# Substitutions in a nanobody against a Jatrophihabitans immunity protein

The target was an immunity protein, or possibly one domain of it, from a contact-dependent growth inhibition system of an unclassified Jatrophihabitans.

Target sequence: MKDFKALENLLAGYLHEDWRDEYESAWSAIRDFALSEPTHAPALGAEVHDLLERFSDEDDAVVAQFLTSDLGLGYAAEADGWGSYREWLLAVADQVDELLRGQPPEPPDRPRSGSAQV

Starting nanobody, numbered sequentially along the chain: QVQLVESGGGLVQAGGSLRLSCAASGYIDSIYITGWYRQAPGKERELVAGIKSKNGSTYYADSVKGRFTISRDNAKNTVYLQMNSLKPEDTAVYYCAAVEDIDSFTFYWGQGTQVTVSS

Predicted complex (target, then binder):
Amino acid sequence: MKDFKALENLLAGYLHEDWRDEYESAWSAIRDFALSEPTHAPALGAEVHDLLERFSDEDDAVVAQFLTSDLGLGYAAEADGWGSYREWLLAVADQVDELLRGQPPEPPDRPRSGSAQV
Amino acid sequence: QVQLVESGGGLVQAGGSLRLSCAASGYIDSIYITGWYRQAPGKERELVAGIKSKNGSTYYADSVKGRFTISRDNAKNTVYLQMNSLKPEDTAVYYCAAVEDIDSFTFYWGQGTQVTVSS
Repeated sequence: MKDFKALENLLAGYLHEDWRDEYESAWSAIRDFALSEPTHAPALGAEVHDLLERFSDEDDAVVAQFLTSDLGLGYAAEADGWGSYREWLLAVADQVDELLRGQPPEPPDRPRSGSAQV
Repeated sequence: QVQLVESGGGLVQAGGSLRLSCAASGYIDSIYITGWYRQAPGKERELVAGIKSKNGSTYYADSVKGRFTISRDNAKNTVYLQMNSLKPEDTAVYYCAAVEDIDSFTFYWGQGTQVTVSS
């Protein structure tokens, strides 16, 4: 079942239960992952999309439970105002991809009314 | 502000070696990571290697691991990329980049230096 090695590396390694001991924000942890894990980071986008396809018929709570229970996530995306873990994961994938290309986007905003992040 | 000046690019035969240099100046105390990106014709820019200022930890893309070595000379504020066993697919413009403080997250870029590996 472990098709999500890069995602697990990010979530369990950088956004684990005690992540606030090392980072001011989740975005700081994600950026550190992207610039520190050149073996894992390139695979992250594909893993996120594969996970979201695999869970496409499930409620977001099922996705959240998988991220926390199976992949070791200690970050609570809804506490930062994300409307869903799917939306959050897509934003994470986009940020990592942009950093690997050396084209940092504007910092991702929390979801806006009427905005869609692809 | 941080300024980065690259040097060391050129034309080399496959199997050869080059060493790129990136000299940093200005307000360098807050630099978190210095590294190298490359962009081949018709391809997106990609991270190649990086080195953290704090502890000197190094990171490499899989495509260059074992062939490229990044290192730092703190006295000269210069980061090097030693490129060995070069392949035609390593042909690209190589950019030095420095990332200020992971929380403020500002990128600084060098001008780029061309590396061309002939078969």

The target's site comprised two helical stretches, around Ser28 to Ser36 and Leu99 to Arg101, and their neighboring loops. It combined hydrophobic side chains, including Leu35, Leu99 and Leu100, with charged ones, including Glu24, Arg31 and Asp32. The nanobody met it with all three complementarity-determining regions (CDRs) and part of its framework.

All structures and binding outcomes were computed rather than measured. Each candidate was made from the running best, initially the starting nanobody, and compared with it.

## Phe105Leu

After Phe105Leu, the nanobody was predicted to bind about as before. In CDR3, leucine kept the ring's contacts with target Arg31, Leu99 and Pro104 but lost Leu35, suggesting that a smaller hydrophobic residue sufficed. The substitution was not carried forward.

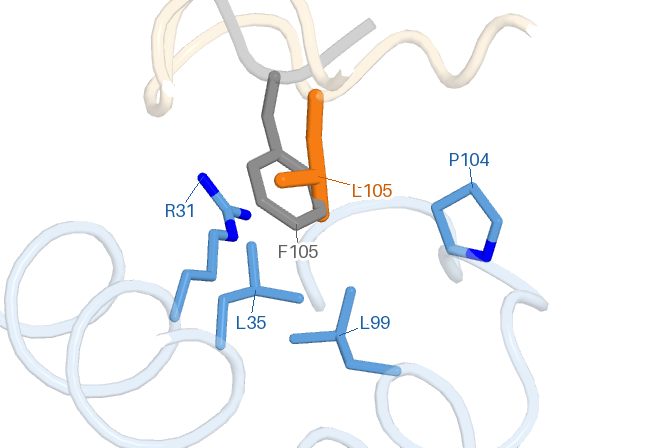
Phe105Leu beside target Arg31, Leu35, Leu99 and Pro104, with the old side chain gray, the new one orange and target residues blue. The close-ups each come from a single predicted structure, whose polar contacts are dashed; the text counts only contacts that most of the models share.

## Tyr32Val/Tyr59Ile/Asp103Leu

On this prediction, Tyr32Val/Tyr59Ile/Asp103Leu weakened binding. The binder's Tyr32 and Asp103 had hydrogen-bonded to target Asp32 and Ser28, respectively, while its Tyr59 lay against target Ser36 and Pro38. Aliphatic side chains cannot form those bonds, but the candidate could not be placed reliably, and no single cause was isolated.

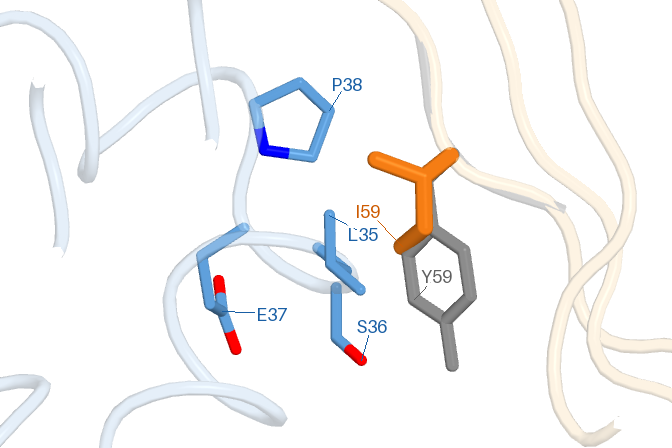
Tyr59Ile laid onto the earlier pose, near target Leu35, Ser36, Glu37 and Pro38.

## Phe107Ile

With Phe107Ile, computed binding deteriorated against the running best. The CDR3 ring had rested on target Leu99 and Pro104. Branched isoleucine may have covered that surface poorly, although no dependable pose emerged to confirm this.

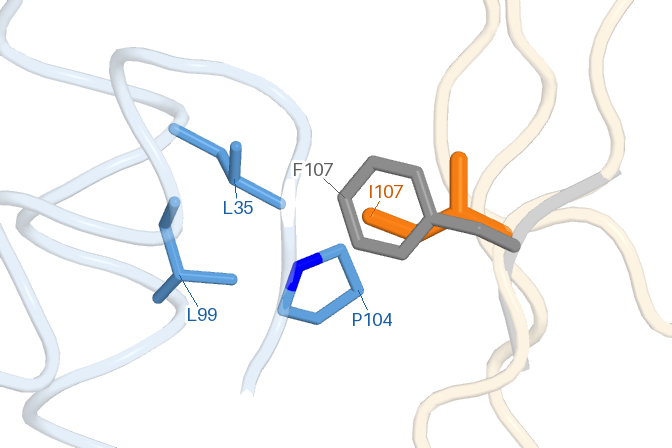
Phe107Ile laid onto the earlier pose, near target Leu35, Leu99 and Pro104.

## Ser57Lys

The Ser57Lys candidate was predicted to bind better and became the running best. Neither residue at this CDR2 position touched the target consistently, so the contacts did not explain the gain.

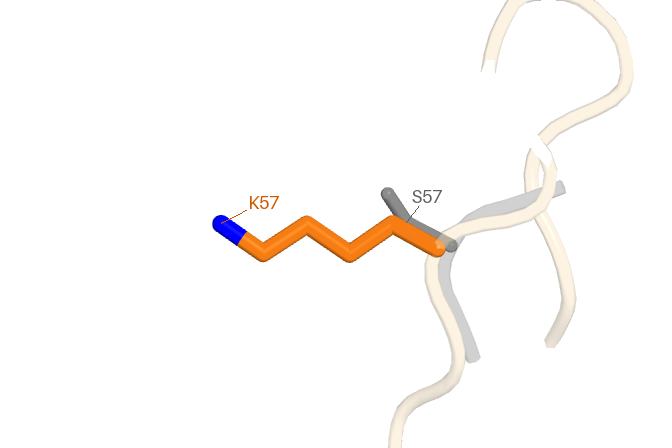
Ser57Lys, with no target residue close enough to draw.

## Ile33Phe/Asp103Asn

Ile33Phe/Asp103Asn made the nanobody a better binder in the model, and both substitutions were kept. In CDR1, phenylalanine offered target Leu35 a broader surface than isoleucine had. In CDR3, asparagine removed a negative charge beside target Glu24, preserved the hydrogen bond to Ser28 and regained the starting design's backbone bond to Arg31. Better packing, reduced repulsion or both could have contributed.

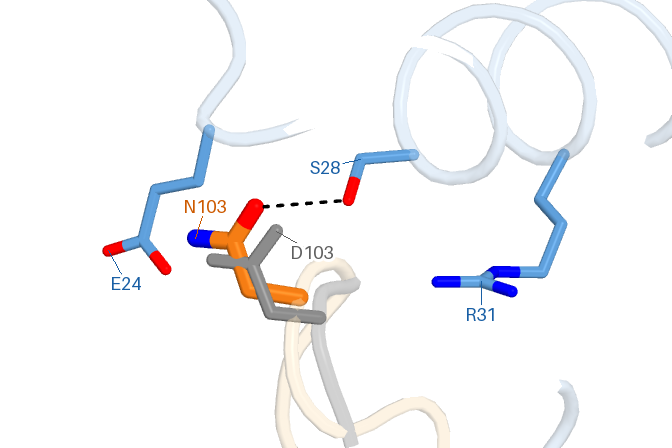
Asp103Asn beside target Glu24, Ser28 and Arg31.

## Tyr32Ala/Phe105Ile

The predicted effect of Tyr32Ala/Phe105Ile was strongly negative. Alanine removed the side chain that bonded to target Asp32, while isoleucine replaced a ring touching target Arg31, Leu35 and Leu99. The resulting pose was uncertain, and the two effects could not be separated.

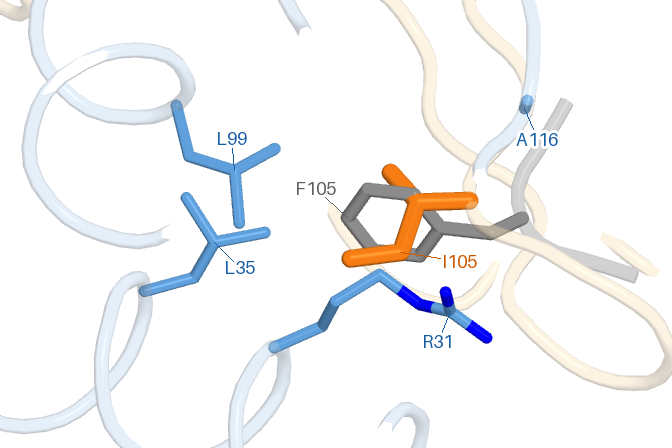
Phe105Ile laid onto the earlier pose, near target Arg31, Leu35 and Leu99.

## Tyr59Met/Ser104Tyr

After Tyr59Met/Ser104Tyr, the nanobody was expected to bind more loosely. Its CDR2 tyrosine had spanned target Leu35 through Pro38 and reached Leu100, whereas methionine touched only Pro38. Binder position 104 made little contact in either form, so lost aromatic packing seemed the likelier cause.

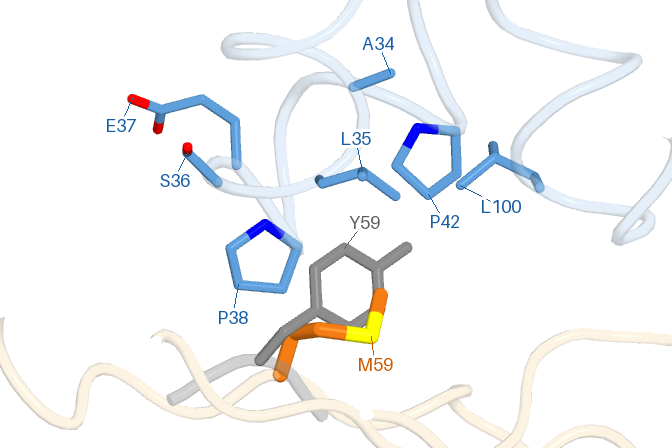
Tyr59Met beside target Ala34 through Pro38 and Leu100.

## Lys52Pro

In the calculation, Lys52Pro made binding much weaker. The CDR2 lysine had formed a salt bridge with target Asp32 and a hydrogen bond to Ser36. Proline still touched Ser36 but supplied neither polar interaction, which probably explained the loss. It may also have strained the backbone.

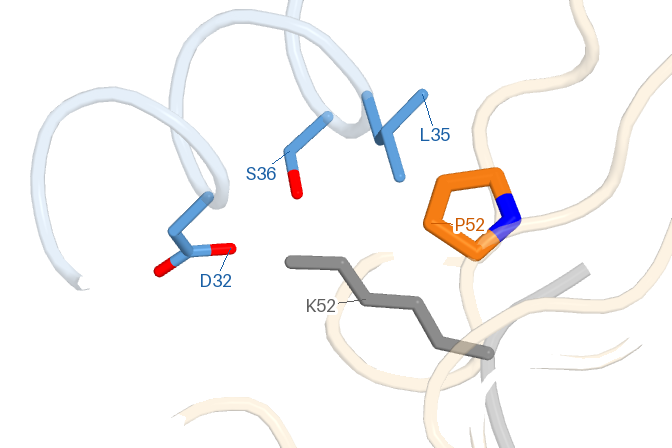
Lys52Pro beside target Asp32, Leu35 and Ser36.

## Tyr59Trp

With Tyr59Trp, predicted binding improved, giving a new running best. Tryptophan lost the contact with target Glu37 but still covered Leu35, Ser36, Pro38 and Leu100, and added a hydrogen bond to the backbone of Ala34. Its indole apparently suited the site by combining a broad face with a well-placed donor.

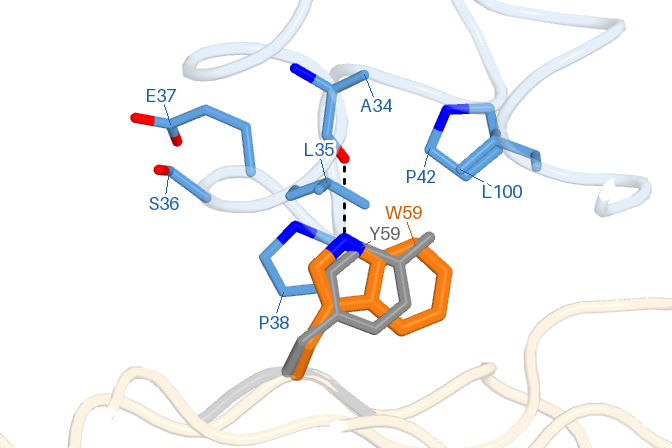
Tyr59Trp beside target Ala34 through Pro38 and Leu100.

## Phe33Leu

The Phe33Leu candidate was computed to bind far worse. Leucine still touched target Leu35, but the nanobody shifted, and its framework Tyr37 lost contacts with target Leu99, Arg101 and Gly102. New contacts elsewhere evidently did not compensate, suggesting that the ring helped seat the whole binder.

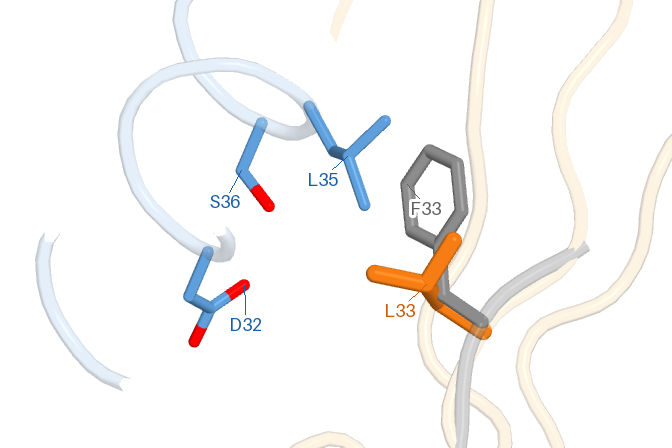
Phe33Leu near target Asp32, Leu35 and Ser36, with the old binder laid onto the new pose.

## Asn55Asp/Ser104Thr/Phe105Leu

Asn55Asp/Ser104Thr/Phe105Leu made the nanobody bind better in the model, and all three were carried forward. Binder position 55, in CDR2, remained without a stable contact, while threonine now grazed target Arg31. Leucine kept target Arg31 and Leu99 and exchanged Leu35 for Pro104. Phe105Leu alone had been neutral in the starting design, and the gain could not be assigned to any one substitution.

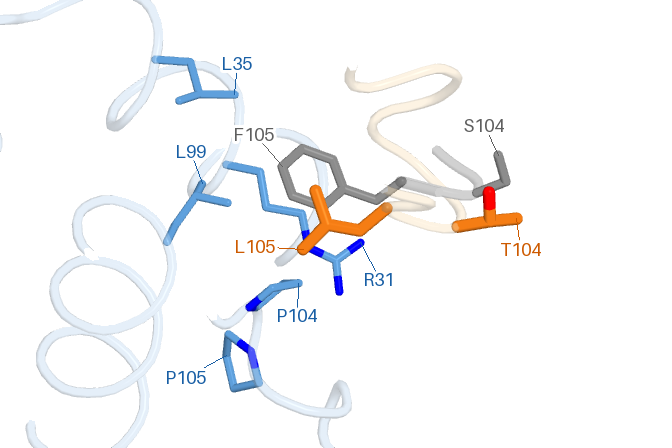
Phe105Leu and Ser104Thr beside target Arg31, Leu35, Leu99 and Pro104.

## Asn103Trp

The computed effect of Asn103Trp was strongly negative. Asparagine had hydrogen-bonded to target Glu24 and Ser28; tryptophan lost both bonds and lay against Ser25. The pose moved, and binder Tyr32 lost its bond to target Asp32. This position appeared to need a compact polar side chain.

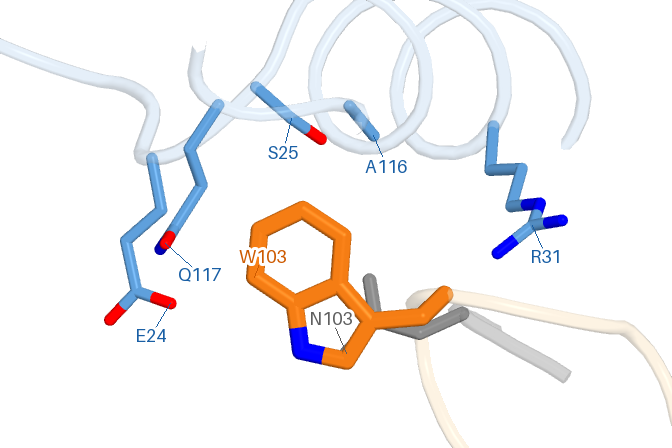
Asn103Trp near target Glu24, Ser25 and Arg31, with the old binder laid onto the new pose.

## Phe33Arg/Trp59Thr

After Phe33Arg/Trp59Thr, the nanobody was predicted to bind much more loosely. Both rings had contacted target Leu35, and tryptophan had also bonded to Ala34. A charged residue and a small polar one probably matched this surface poorly, although no trustworthy pose was obtained.

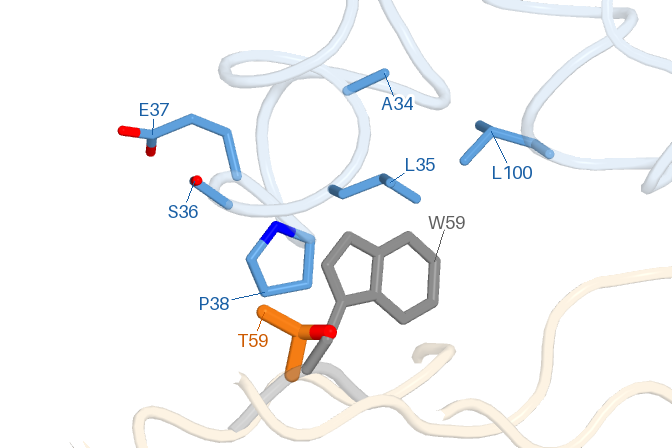
Trp59Thr laid onto the earlier pose, near target Ala34 through Pro38 and Leu100.

## Asn103Phe/Thr104Asp/Phe107Arg

On this prediction, Asn103Phe/Thr104Asp/Phe107Arg greatly weakened binding. In a shifted pose, phenylalanine lost asparagine's hydrogen bonds and only brushed target Arg31, while aspartate found no lasting partner. Arginine traded packing against target Leu99 and Pro104 for a salt bridge and hydrogen bond with Glu98, apparently too little to offset the combined losses.

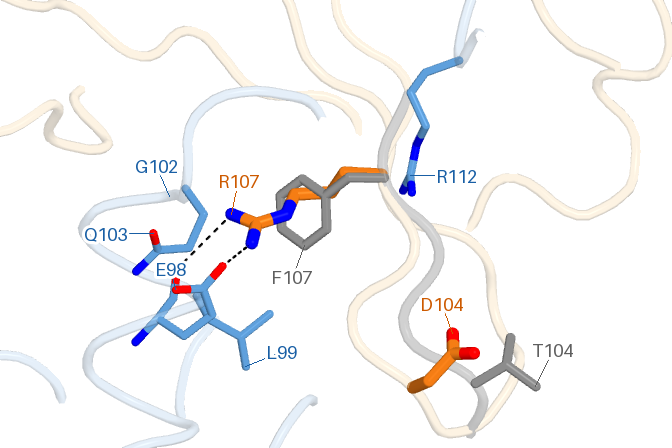
Phe107Arg and Thr104Asp with target Glu98, Leu99 and Arg112, the old binder laid onto the new pose.

## Ile102Leu/Leu105Gln

With Ile102Leu/Leu105Gln, modelled binding deteriorated sharply. Binder residue 102 kept its backbone bond to target Arg31, but its CDR3 neighbor Asn103 lost its own as the pose moved. Glutamine retained target Arg31 and Leu99 but lost Pro104. Added polarity, altered loop shape or both may have been responsible.

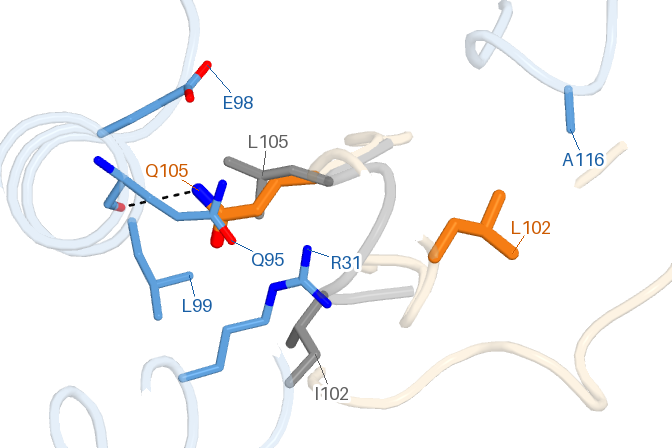
Leu105Gln and Ile102Leu near target Arg31, Glu98 and Leu99, with the old binder laid onto the new pose.

## Phe33Ser

The Phe33Ser candidate was expected to bind far worse. Serine no longer held target Leu35, the nanobody shifted, and its Tyr37 lost contacts with target Leu99 and Arg101. Despite new contacts elsewhere, the result again suggested a positioning role for phenylalanine.

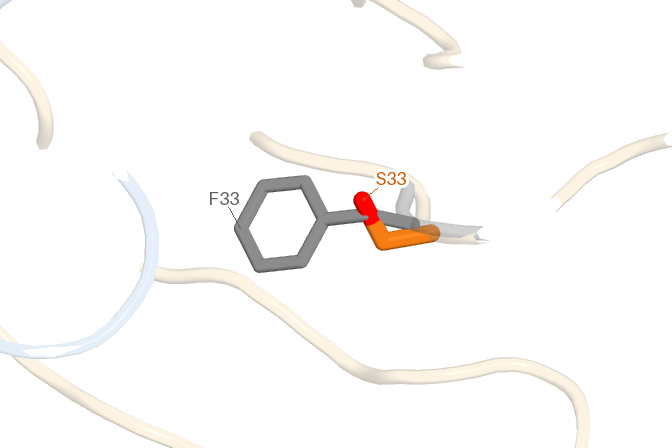
Phe33Ser, with the old binder laid onto the new pose and no target residue close enough to draw.

## Tyr32Phe/Phe33Tyr/Phe107Val

Tyr32Phe/Phe33Tyr/Phe107Val made predicted binding much worse. The substitutions removed a hydrogen-bonding group facing target Asp32, added a hydroxyl near Leu35 and shrank the side chain over Leu99 and Pro104. The complex could not be modelled with confidence, leaving their individual roles unclear.

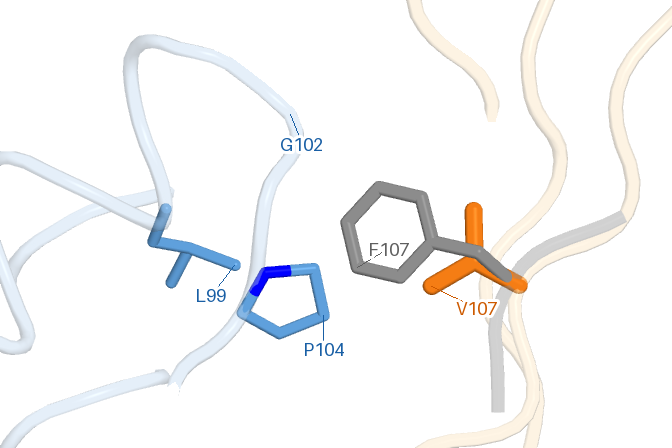
Phe107Val laid onto the earlier pose, near target Leu99, Gly102 and Pro104.

## Phe33Tyr

The predicted effect of Phe33Tyr alone was strongly negative, so it could have accounted for much of the preceding loss. The ring still touched target Leu35, although binder Tyr32 no longer did. The hydroxyl may have been poorly accommodated, but the modest contact changes did not explain so large a penalty.

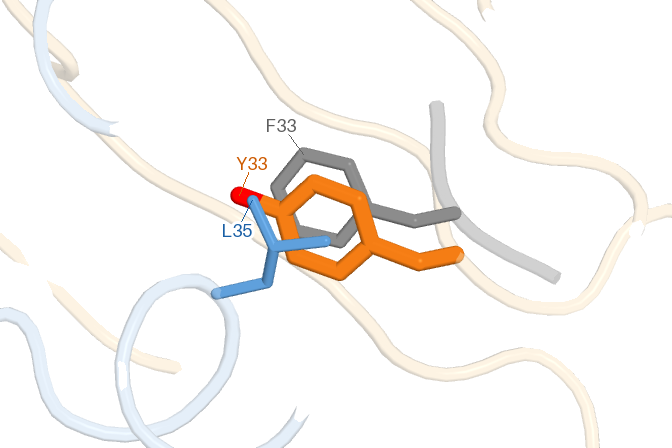
Phe33Tyr beside target Leu35.

## Ile102Pro

After Ile102Pro, the nanobody was expected to bind more loosely. Proline preserved this position's backbone bond to target Arg31, but binder Asn103 lost its corresponding bond, perhaps because the rigid ring constrained CDR3. The running best was unchanged.

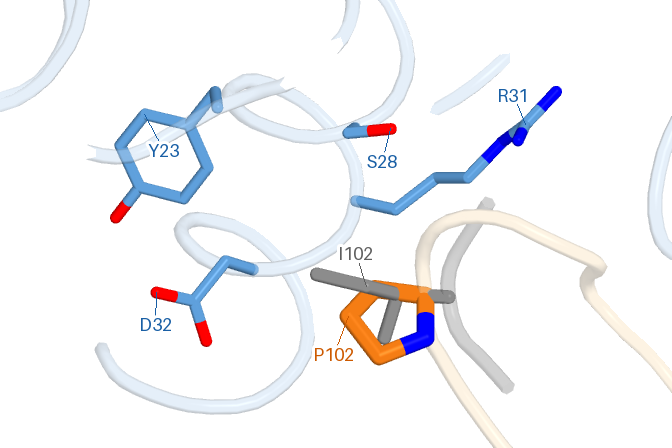
Ile102Pro beside target Tyr23, Ser28, Arg31 and Asp32.

## The final design and what the target favored

The overall best carried Ile33Phe/Asn55Asp/Ser57Lys/Tyr59Trp/Asp103Asn/Ser104Thr/Phe105Leu. It was predicted to bind far better than the starting nanobody, with a confidently modelled interface.

Final sequence: QVQLVESGGGLVQAGGSLRLSCAASGYIDSIYFTGWYRQAPGKERELVAGIKSKDGKTWYADSVKGRFTISRDNAKNTVYLQMNSLKPEDTAVYYCAAVEDINTLTFYWGQGTQVTVSS

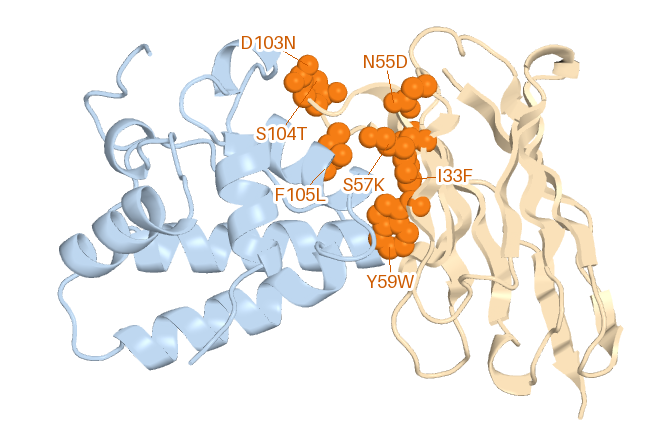
The final complex, with the target pale blue, the binder pale orange and side chains that differ from the start as orange spheres.

The predictions favored aromatic packing around target Leu35, supplied by binder Phe33 and Trp59. Position 33 was particularly selective, tolerating neither leucine, serine nor tyrosine in place of phenylalanine. Over target Leu99 and Pro104, they favored phenylalanine at binder position 107 and either leucine or phenylalanine at 105.

The preferred polar contacts paired binder Lys52 and Tyr32 with target Asp32, and placed the binder's small, neutral Asn103 beside target Glu24 and Ser28. Tyr32, however, was never varied alone. Framework Tyr37, Glu44, Leu47 and Trp109 engaged target Leu99 through Gly102, but their preferences went untested.

On these predictions, the changes to avoid were smaller side chains at binder positions 33, 59 and 107, bulky rings at 103, and proline at 52 or 102.